# Reading a nanobody interface with an ArsR-family regulator

The target is an ArsR-family transcriptional regulator from Alphaproteobacteria, possibly one domain of the full protein. Its binding site combines nonpolar helical surface with charged loops and a short stretch of strand.

Target sequence: MTKQDPTLDALFQALADPTRRAVLAHLASGPAPISDLAAPHDMALPSFLRHITVLEEAGLITSRKSGRVRTCKLAPARLREIEAWLTPYRPLWTREKPRYSQLAKSLYAKPSGT

Starting nanobody: QVQLVESGGGLVQPGGSLRLSCAASGSSIRDMAVGWYRQAPGEQRESVASMGSSGYTYYADSVKGRFTISRDNAKNTVALQMNSLKPEDTAVYYCHAADLDSDEPGEYWGQGTQVTVSS

Predicted complex (target, then binder):
């Protein structure tokens, strides 16, 4: 039985867009109003706002409304899940020789489960 | 609802300067994204410069260092200072505002002002 992680799928799908990645890069420097995030992007308003919704639903950003301005902020805990997913593969591109048998054991040793 | 009216276009020689102005009416643009777009004959409209409500600015690579966007929230206006103008800058320039933060987002366009750079 294949274990599914719908949270991880949503995370990768949210990152599979250059506009959404640019928004995250902007927020790496601090919170910003949606109007600042939209400034570099030449697209229809509903299209840009859908990108914000996808990022928020994936948990990559949060937003707060203060007065008439909605400010977005990066939620870095979700990015740690990407790092965790990458970690067992990291030896494949470091200066150390790959240890495919050890990597395969770590990938297939997960308990069947809940 | 916001209505936008551009002014300041005209004919100028290469190397010259123009300042475009955009007057907004109906509602404040203070919390909106504002910007300038241009369209040359036979080409698609392109973003030239934009500014978010906290002052973050964006410029197209072709105008960076030559054009400066500014806004005056008290006068409800947006401006584009265009220096070192080139024939490639010839286009109709449109003022743009987008209300991204309201429950009913909207965007607004001016009618355009012609800028012609020719010797």
């Amino acid at each position: 039985m294949t274990k599914q992680d719908p949270t991880l799928d949503a995370l990768f799908q949210a990152l599979a867009d250059p506009t959404r990645r640019a928004v995250l890069a902007h927020l790496a420097s601090g919170p910003a109003p949606i109007s600042d995030l939209a400034a570099p992007h030449d697209m229809a308003l509903p299209s840009f706002l859908r990108h914000i919704t996808v990022l928020e639903e994936a948990g990559l950003i949060t937003s707060r409304k203060s007065g008439r301005v909605r400010t977005c902020k990066l939620a870095p805990a979700r990015l740690r899940e990407i790092e965790a997913w990458l970690t067992p593969y990291r030896p494949l591109w470091t200066r150390e020789k790959p240890r495919y048998s050890q990597l395969a054991k770590s990938l297939y040793a997960k308990p069947s489960g809940t | 609802q916001v209505q936008l009216v551009e002014s300041g276009g005209g004919l100028v020689q290469p190397g010259g300067s123009l300042r475009l102005s955009c007057a907004a009416s109906g509602s404040s643009i203070r919390d909106m994204a504002v910007g300038w777009y241009r369209q040359a004959p036979g080409e698609q409209r392109e973003s030239v410069a934009s500014m978010g409500s906290s002052g973050y600015t964006y410029y197209a690579d072709s105008v960076k260092g030559r054009f400066t966007i500014s806004r005056d929230n008290a006068k409800n206006t947006v401006a584009l200072q265009m220096n070192s103008l080139k024939p490639e800058d010839t286009a109709v320039y449109y003022c743009h505002a987008a209300d991204l933060d309201s429950d009913e987002p909207g965007e607004y366009w001016g009618q355009g002002t012609q800028v012609t750079v020719s010797s």

Both chains are numbered sequentially, without an antibody numbering scheme. Every structure and binding outcome here is computed, not measured.

At the start, the binder's CDR2 lies along target P33 to P40, its CDR3 meets target I34, L45 and L49, and its CDR1 forms a salt bridge with target R68. Each variant is built on, and compared with, the baseline: the best design so far.

## 1. What does S53→W do in CDR2?

Predicted affinity decreases. Binder S53 hydrogen-bonds to target S35 and D36 through its backbone, and to S35 through its side chain. Tryptophan is much bulkier and lacks the hydroxyl, which may matter, but the variant cannot be placed reliably.

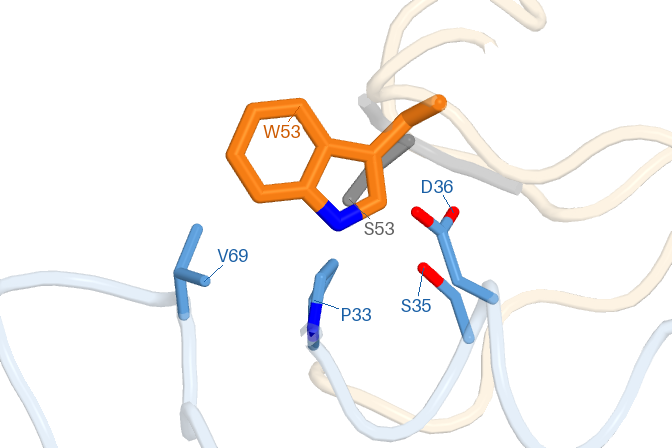
S53→W near target P33, S35 and D36, with the old side chain gray, the new one orange and target residues blue. Each close-up shows one of several predicted models, with close polar atoms joined by dashes; the text counts only contacts that most of the models share.

## 2. How do S53→V and D101→A fare together?

The pair is predicted to weaken binding. Valine removes the hydroxyl that bonds to target S35, while alanine shortens a CDR3 side chain resting on target V69. The binding geometry is uncertain, and either could be responsible.

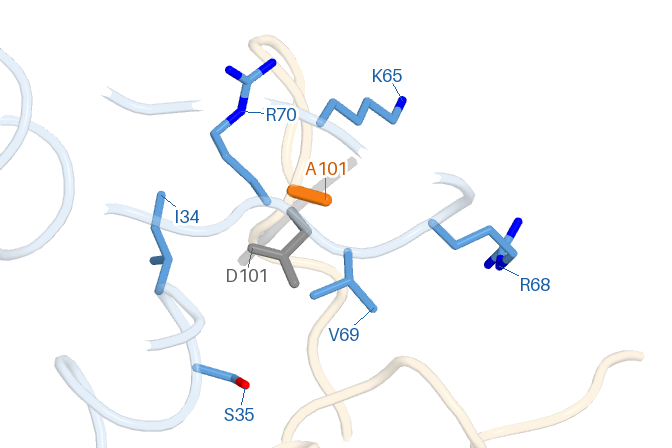
D101→A near target R68, V69 and R70.

## 3. What follows from L100→Y in CDR3?

Predicted affinity increases greatly. Leucine sits against target I34, S35, A38, L45 and L49; tyrosine keeps these and also reaches F48. The aromatic ring probably fills this largely hydrophobic patch better. Binder D101 gains a hydrogen bond to the target R70 backbone, although binder Y37 leaves target D42 and binder S54 loses a bond to target D36. This variant becomes the baseline.

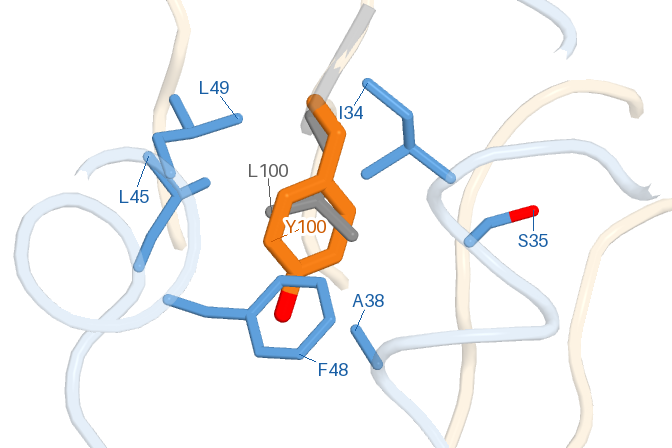
L100→Y among target I34, A38, L45, F48 and L49.

## 4. What about Y56→D in CDR2?

The predicted effect is negative. Tyrosine covers target H26, D36, A39 and P40. Aspartate gives up that packing and puts a negative charge beside target D36, so both lost surface and repulsion are plausible causes.

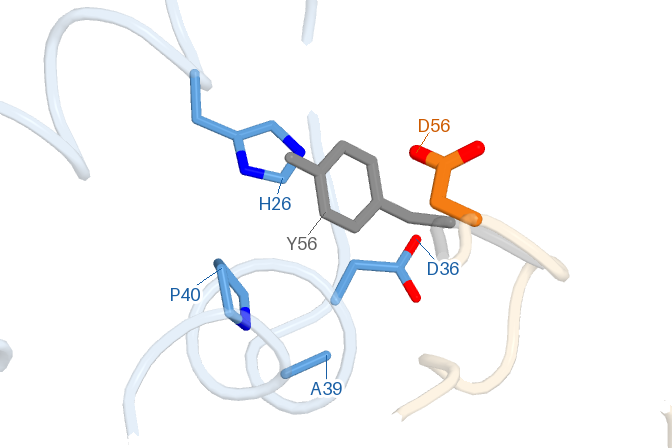
Y56→D beside target H26, D36, A39 and P40.

## 5. How does G52→R combine with D101→R?

This is a far poorer predicted binder, with no dependable docking. Binder G52 grazes target S35, D36 and A39, where arginine may lack room. Binder D101 bonds to target K65 and R70, so the second arginine could meet repulsion in this basic region.

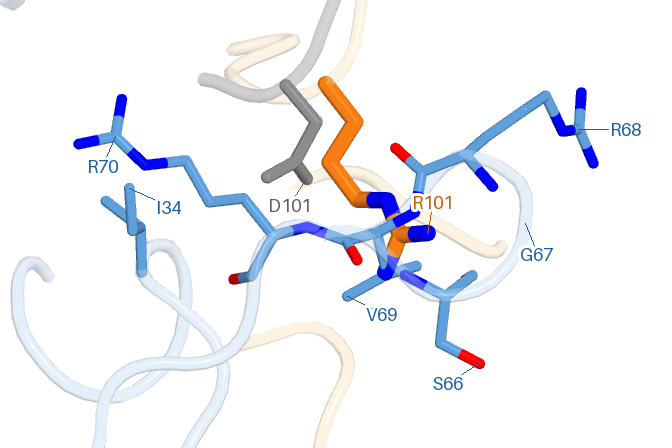
D101→R near target R68, V69 and R70, with the variant overlaid on the earlier design's pose.

## 6. What happens with S53→D and D101→E?

Predicted affinity decreases sharply. Binder E101 keeps the old contacts and adds packing on target R70. Binder D53 also keeps its hydrogen bonds, but sits near the like charge of target D36. That repulsion is a suspect, though it is not isolated, and binder D31 also slips off target V69.

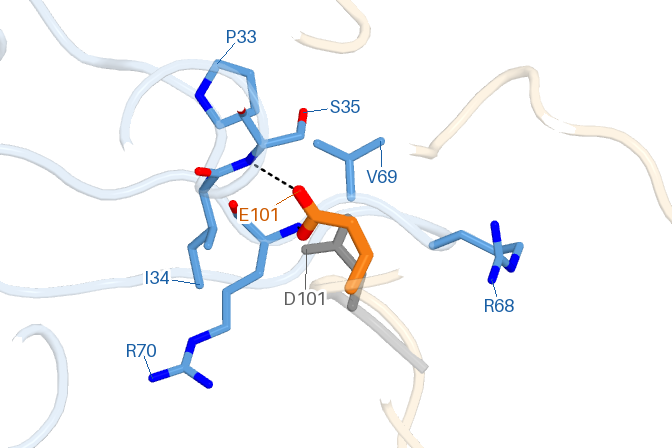
D101→E near target R68, V69 and R70.

## 7. Where do G52→R, S54→H and D101→M lead?

They are predicted to weaken binding substantially. Two larger side chains enter CDR2 next to target D36, and methionine replaces the acid near target R68. Crowding is possible, but without a trustworthy complex the cause stays open.

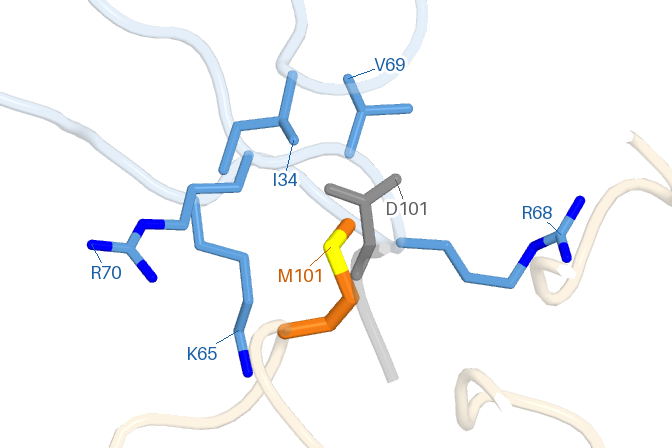
D101→M near target K65, R68, V69 and R70.

## 8. What do G52→D, G55→D and Y56→D bring?

The predicted effect is strongly negative, and the binder's position is unresolved. All three original residues lie near target D36, so the new acids may repel it and each other. Replacing glycines could also strain the loop.

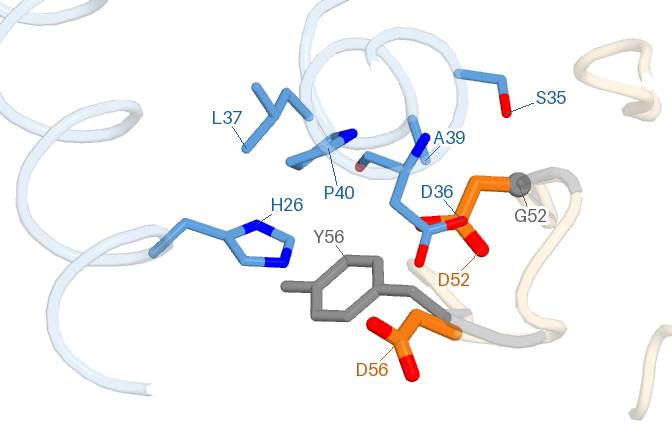
Y56→D and G52→D near target H26, D36 and A39, with the variant overlaid on the earlier design's pose.

## 9. How about S54→Y, D99→N and Y100→M?

Predicted affinity decreases markedly. Methionine removes the ring that reaches target F48, tyrosine adds bulk beside target P33, and asparagine neutralizes a residue that only brushes target L45. No clear binding mode emerges to separate these effects.

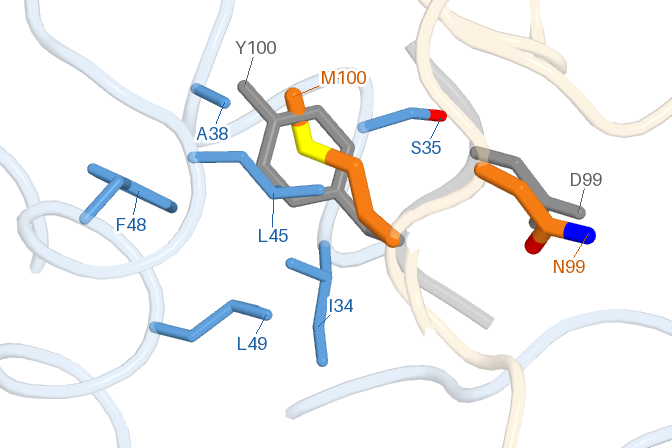
Y100→M and D99→N near target I34, L45, F48 and L49.

## 10. What is the effect of S50→Y, Y58→V and P105→V?

The variant is a much poorer predicted binder. Binder V58 still touches target A39 and P40, but Y50 loses serine's hydrogen bond to the A39 backbone. In CDR3, V105 gives up proline's packing on target L45 and L49. Uncovering those leucines may be costly, though the blame cannot be apportioned.

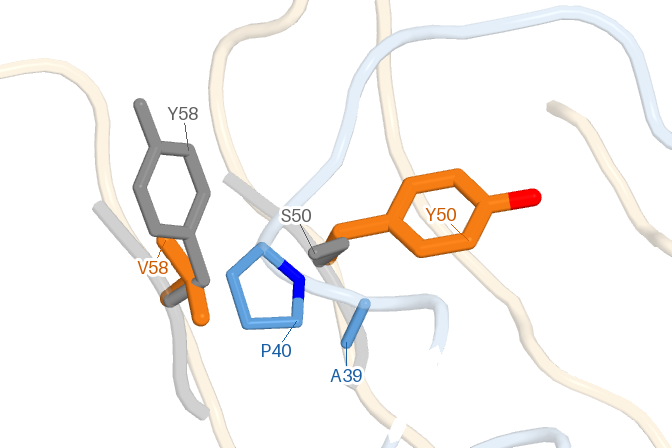
Y58→V and S50→Y beside target A39 and P40.

## 11. What comes of M32→T, Y58→A and D101→L?

The predicted effect is large and negative. Binder position 32 remains marginal to the interface, while A58 keeps target P40 but loses A39. Binder L101 rests on target R68, abandoning V69 and the hydrogen bonds to K65 and R70. Either set of losses could contribute.

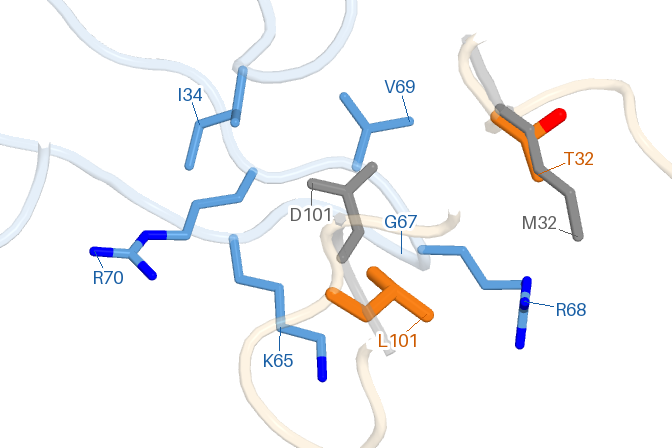
D101→L and M32→T, with target K65, R68, V69 and R70.

## 12. What does S54→L do alone?

It is predicted to weaken binding considerably. Like serine, leucine touches target P33 and bonds to target D36 through its backbone. Binder Y56 loses target A39, hinting at a shifted loop, but the contacts hardly explain so large a drop.

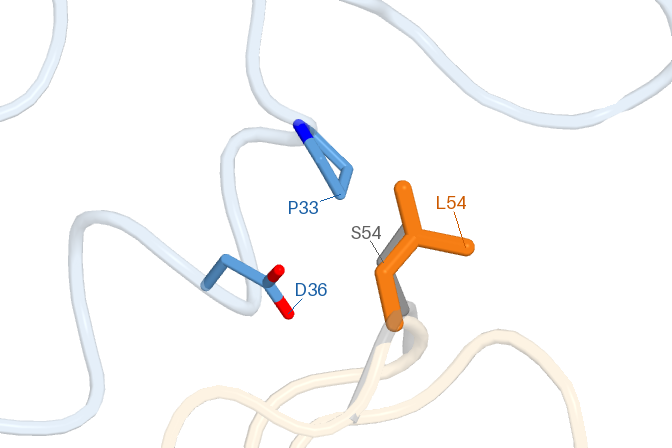
S54→L beside target P33 and D36.

## 13. How does Y56→H compare?

Predicted affinity decreases. Histidine retains target H26 but loses D36, A39 and P40. Since both aspartate and histidine give up this surface, tyrosine's broad coverage seems to be what counts.

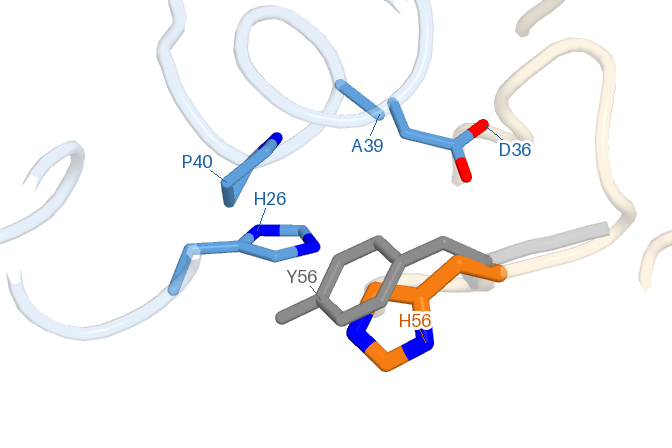
Y56→H beside target H26, D36, A39 and P40.

## 14. What do S50→A, T57→A and Y58→H do in CDR2?

Together they make a better predicted binder. Binder A50 stays against target A39 without serine's hydrogen bond, H58 preserves packing on target A39 and P40, and position 57 stays out of contact. The gain is not evident from the contacts. All three substitutions enter the baseline.

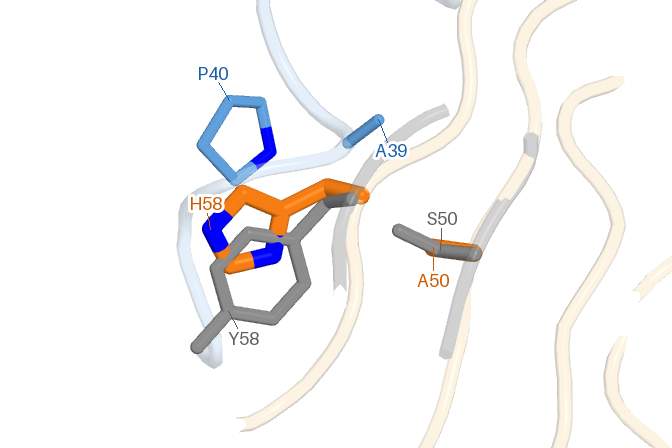
Y58→H and S50→A beside target A39 and P40.

## 15. What results from S53→H with Y100→I?

Predicted affinity decreases steeply. Binder H53 gains packing on target P33 and V69 but loses the side-chain bond to S35. Binder I100 no longer reaches target A38 or F48. This fits a preference for serine and tyrosine at these positions, without showing which matters more.

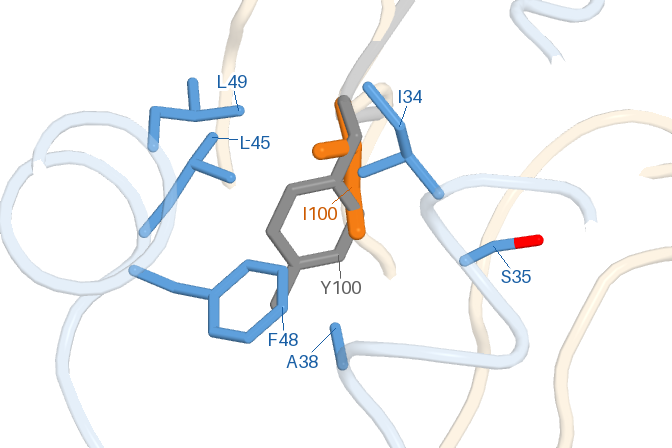
Y100→I among target I34, A38, L45, F48 and L49.

## 16. How do A33→L and E104→P perform?

The predicted effect is positive. In CDR1, alanine touches only target S35, whereas leucine extends to A38 and A39. Position 104 makes no lasting contact, though proline might stiffen CDR3. Binder D31 regains its salt bridge to target R68 and binder Y37 bonds to target D42, while a few other contacts lapse. Neither substitution can claim sole credit, and both join the baseline.

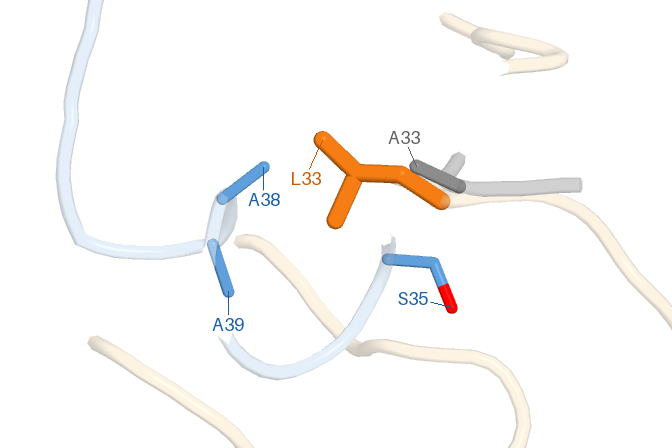
A33→L beside target S35, A38 and A39.

## 17. What does A50→F change?

Predicted affinity is essentially unchanged. Phenylalanine touches only target A39, as alanine does, and binder S47 gains a hydrogen bond to target D42. There appears to be room for a ring but little reward, so the baseline keeps alanine.

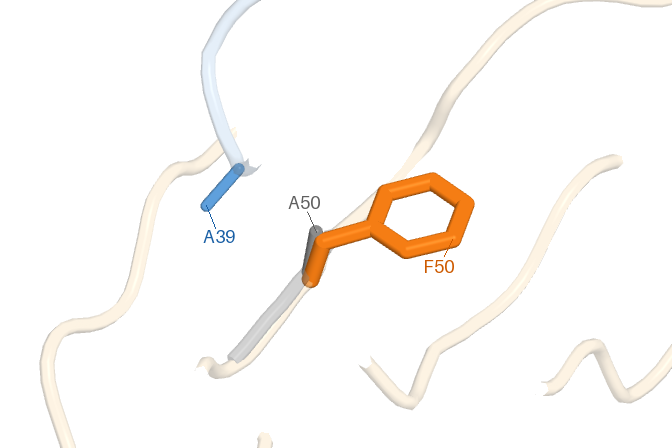
A50→F beside target A39.

## 18. What about S53→P?

This is a poorer predicted binder. Proline rests on target P33 and S35, but has neither a hydroxyl nor a backbone NH. The hydrogen bonds to target S35 and D36 disappear, which probably contributes, and binder Y37 loses target D42.

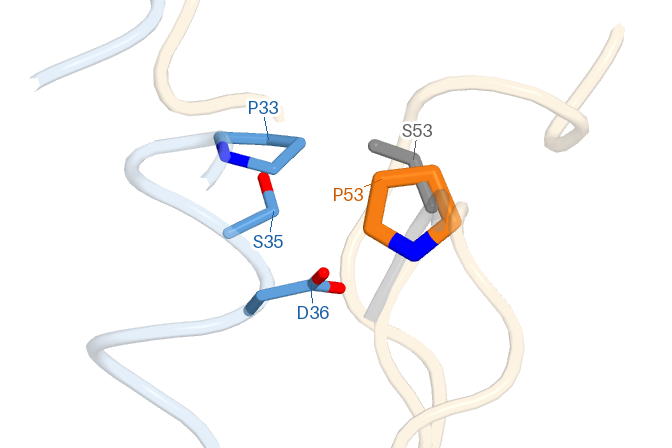
S53→P beside target P33, S35 and D36.

## 19. How do G55→H, D101→Y and G106→A fare?

The predicted effect is neutral. Binder positions 55 and 106 still only skim target D36 and L45, respectively. Binder Y101 loses the bond to the target R70 backbone but spreads over I34, R68, V69 and R70, perhaps an even trade. The baseline stands.

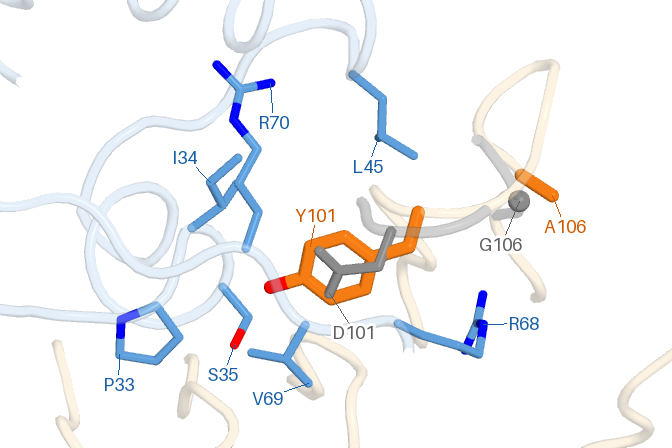
D101→Y and G106→A, with target I34, L45, R68, V69 and R70.

## What this target wants

The best design is variant 16, carrying A33→L, S50→A, T57→A, Y58→H, L100→Y and E104→P. It is a far better predicted binder than the start, with a confidently modelled interface.

Final sequence: QVQLVESGGGLVQPGGSLRLSCAASGSSIRDMLVGWYRQAPGEQRESVAAMGSSGYAHYADSVKGRFTISRDNAKNTVALQMNSLKPEDTAVYYCHAADYDSDPPGEYWGQGTQVTVSS

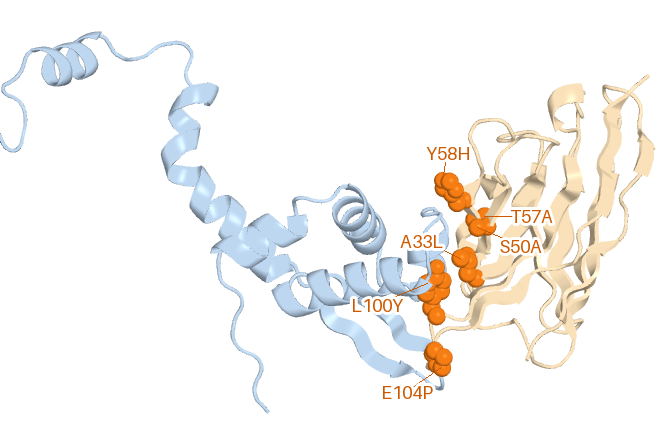
The final complex, with the target pale blue, the binder pale orange and side chains that differ from the start as orange spheres.

The predictions favor tyrosine at binder position 100, covering target I34, A38, L45, F48 and L49, with binder P105 alongside. In CDR2 they favor a small, neutral hydrogen-bonding serine at 53, serine at 54, and tyrosine at 56 across target H26 to P40. Binder L33, A50 and H58 cover target A39, although each arrives with other substitutions.

Binder acids D31, D99 and D101 sit by target R68, the first two forming salt bridges. Position 101 also accepts tyrosine in one combination, and position 50 accepts phenylalanine.

The predictions argue against placing acids near target D36, enlarging binder positions 53 or 54, and giving up the tyrosine at 56 or 100. Replacing binder G52 also looks risky, though it is tested only in combinations.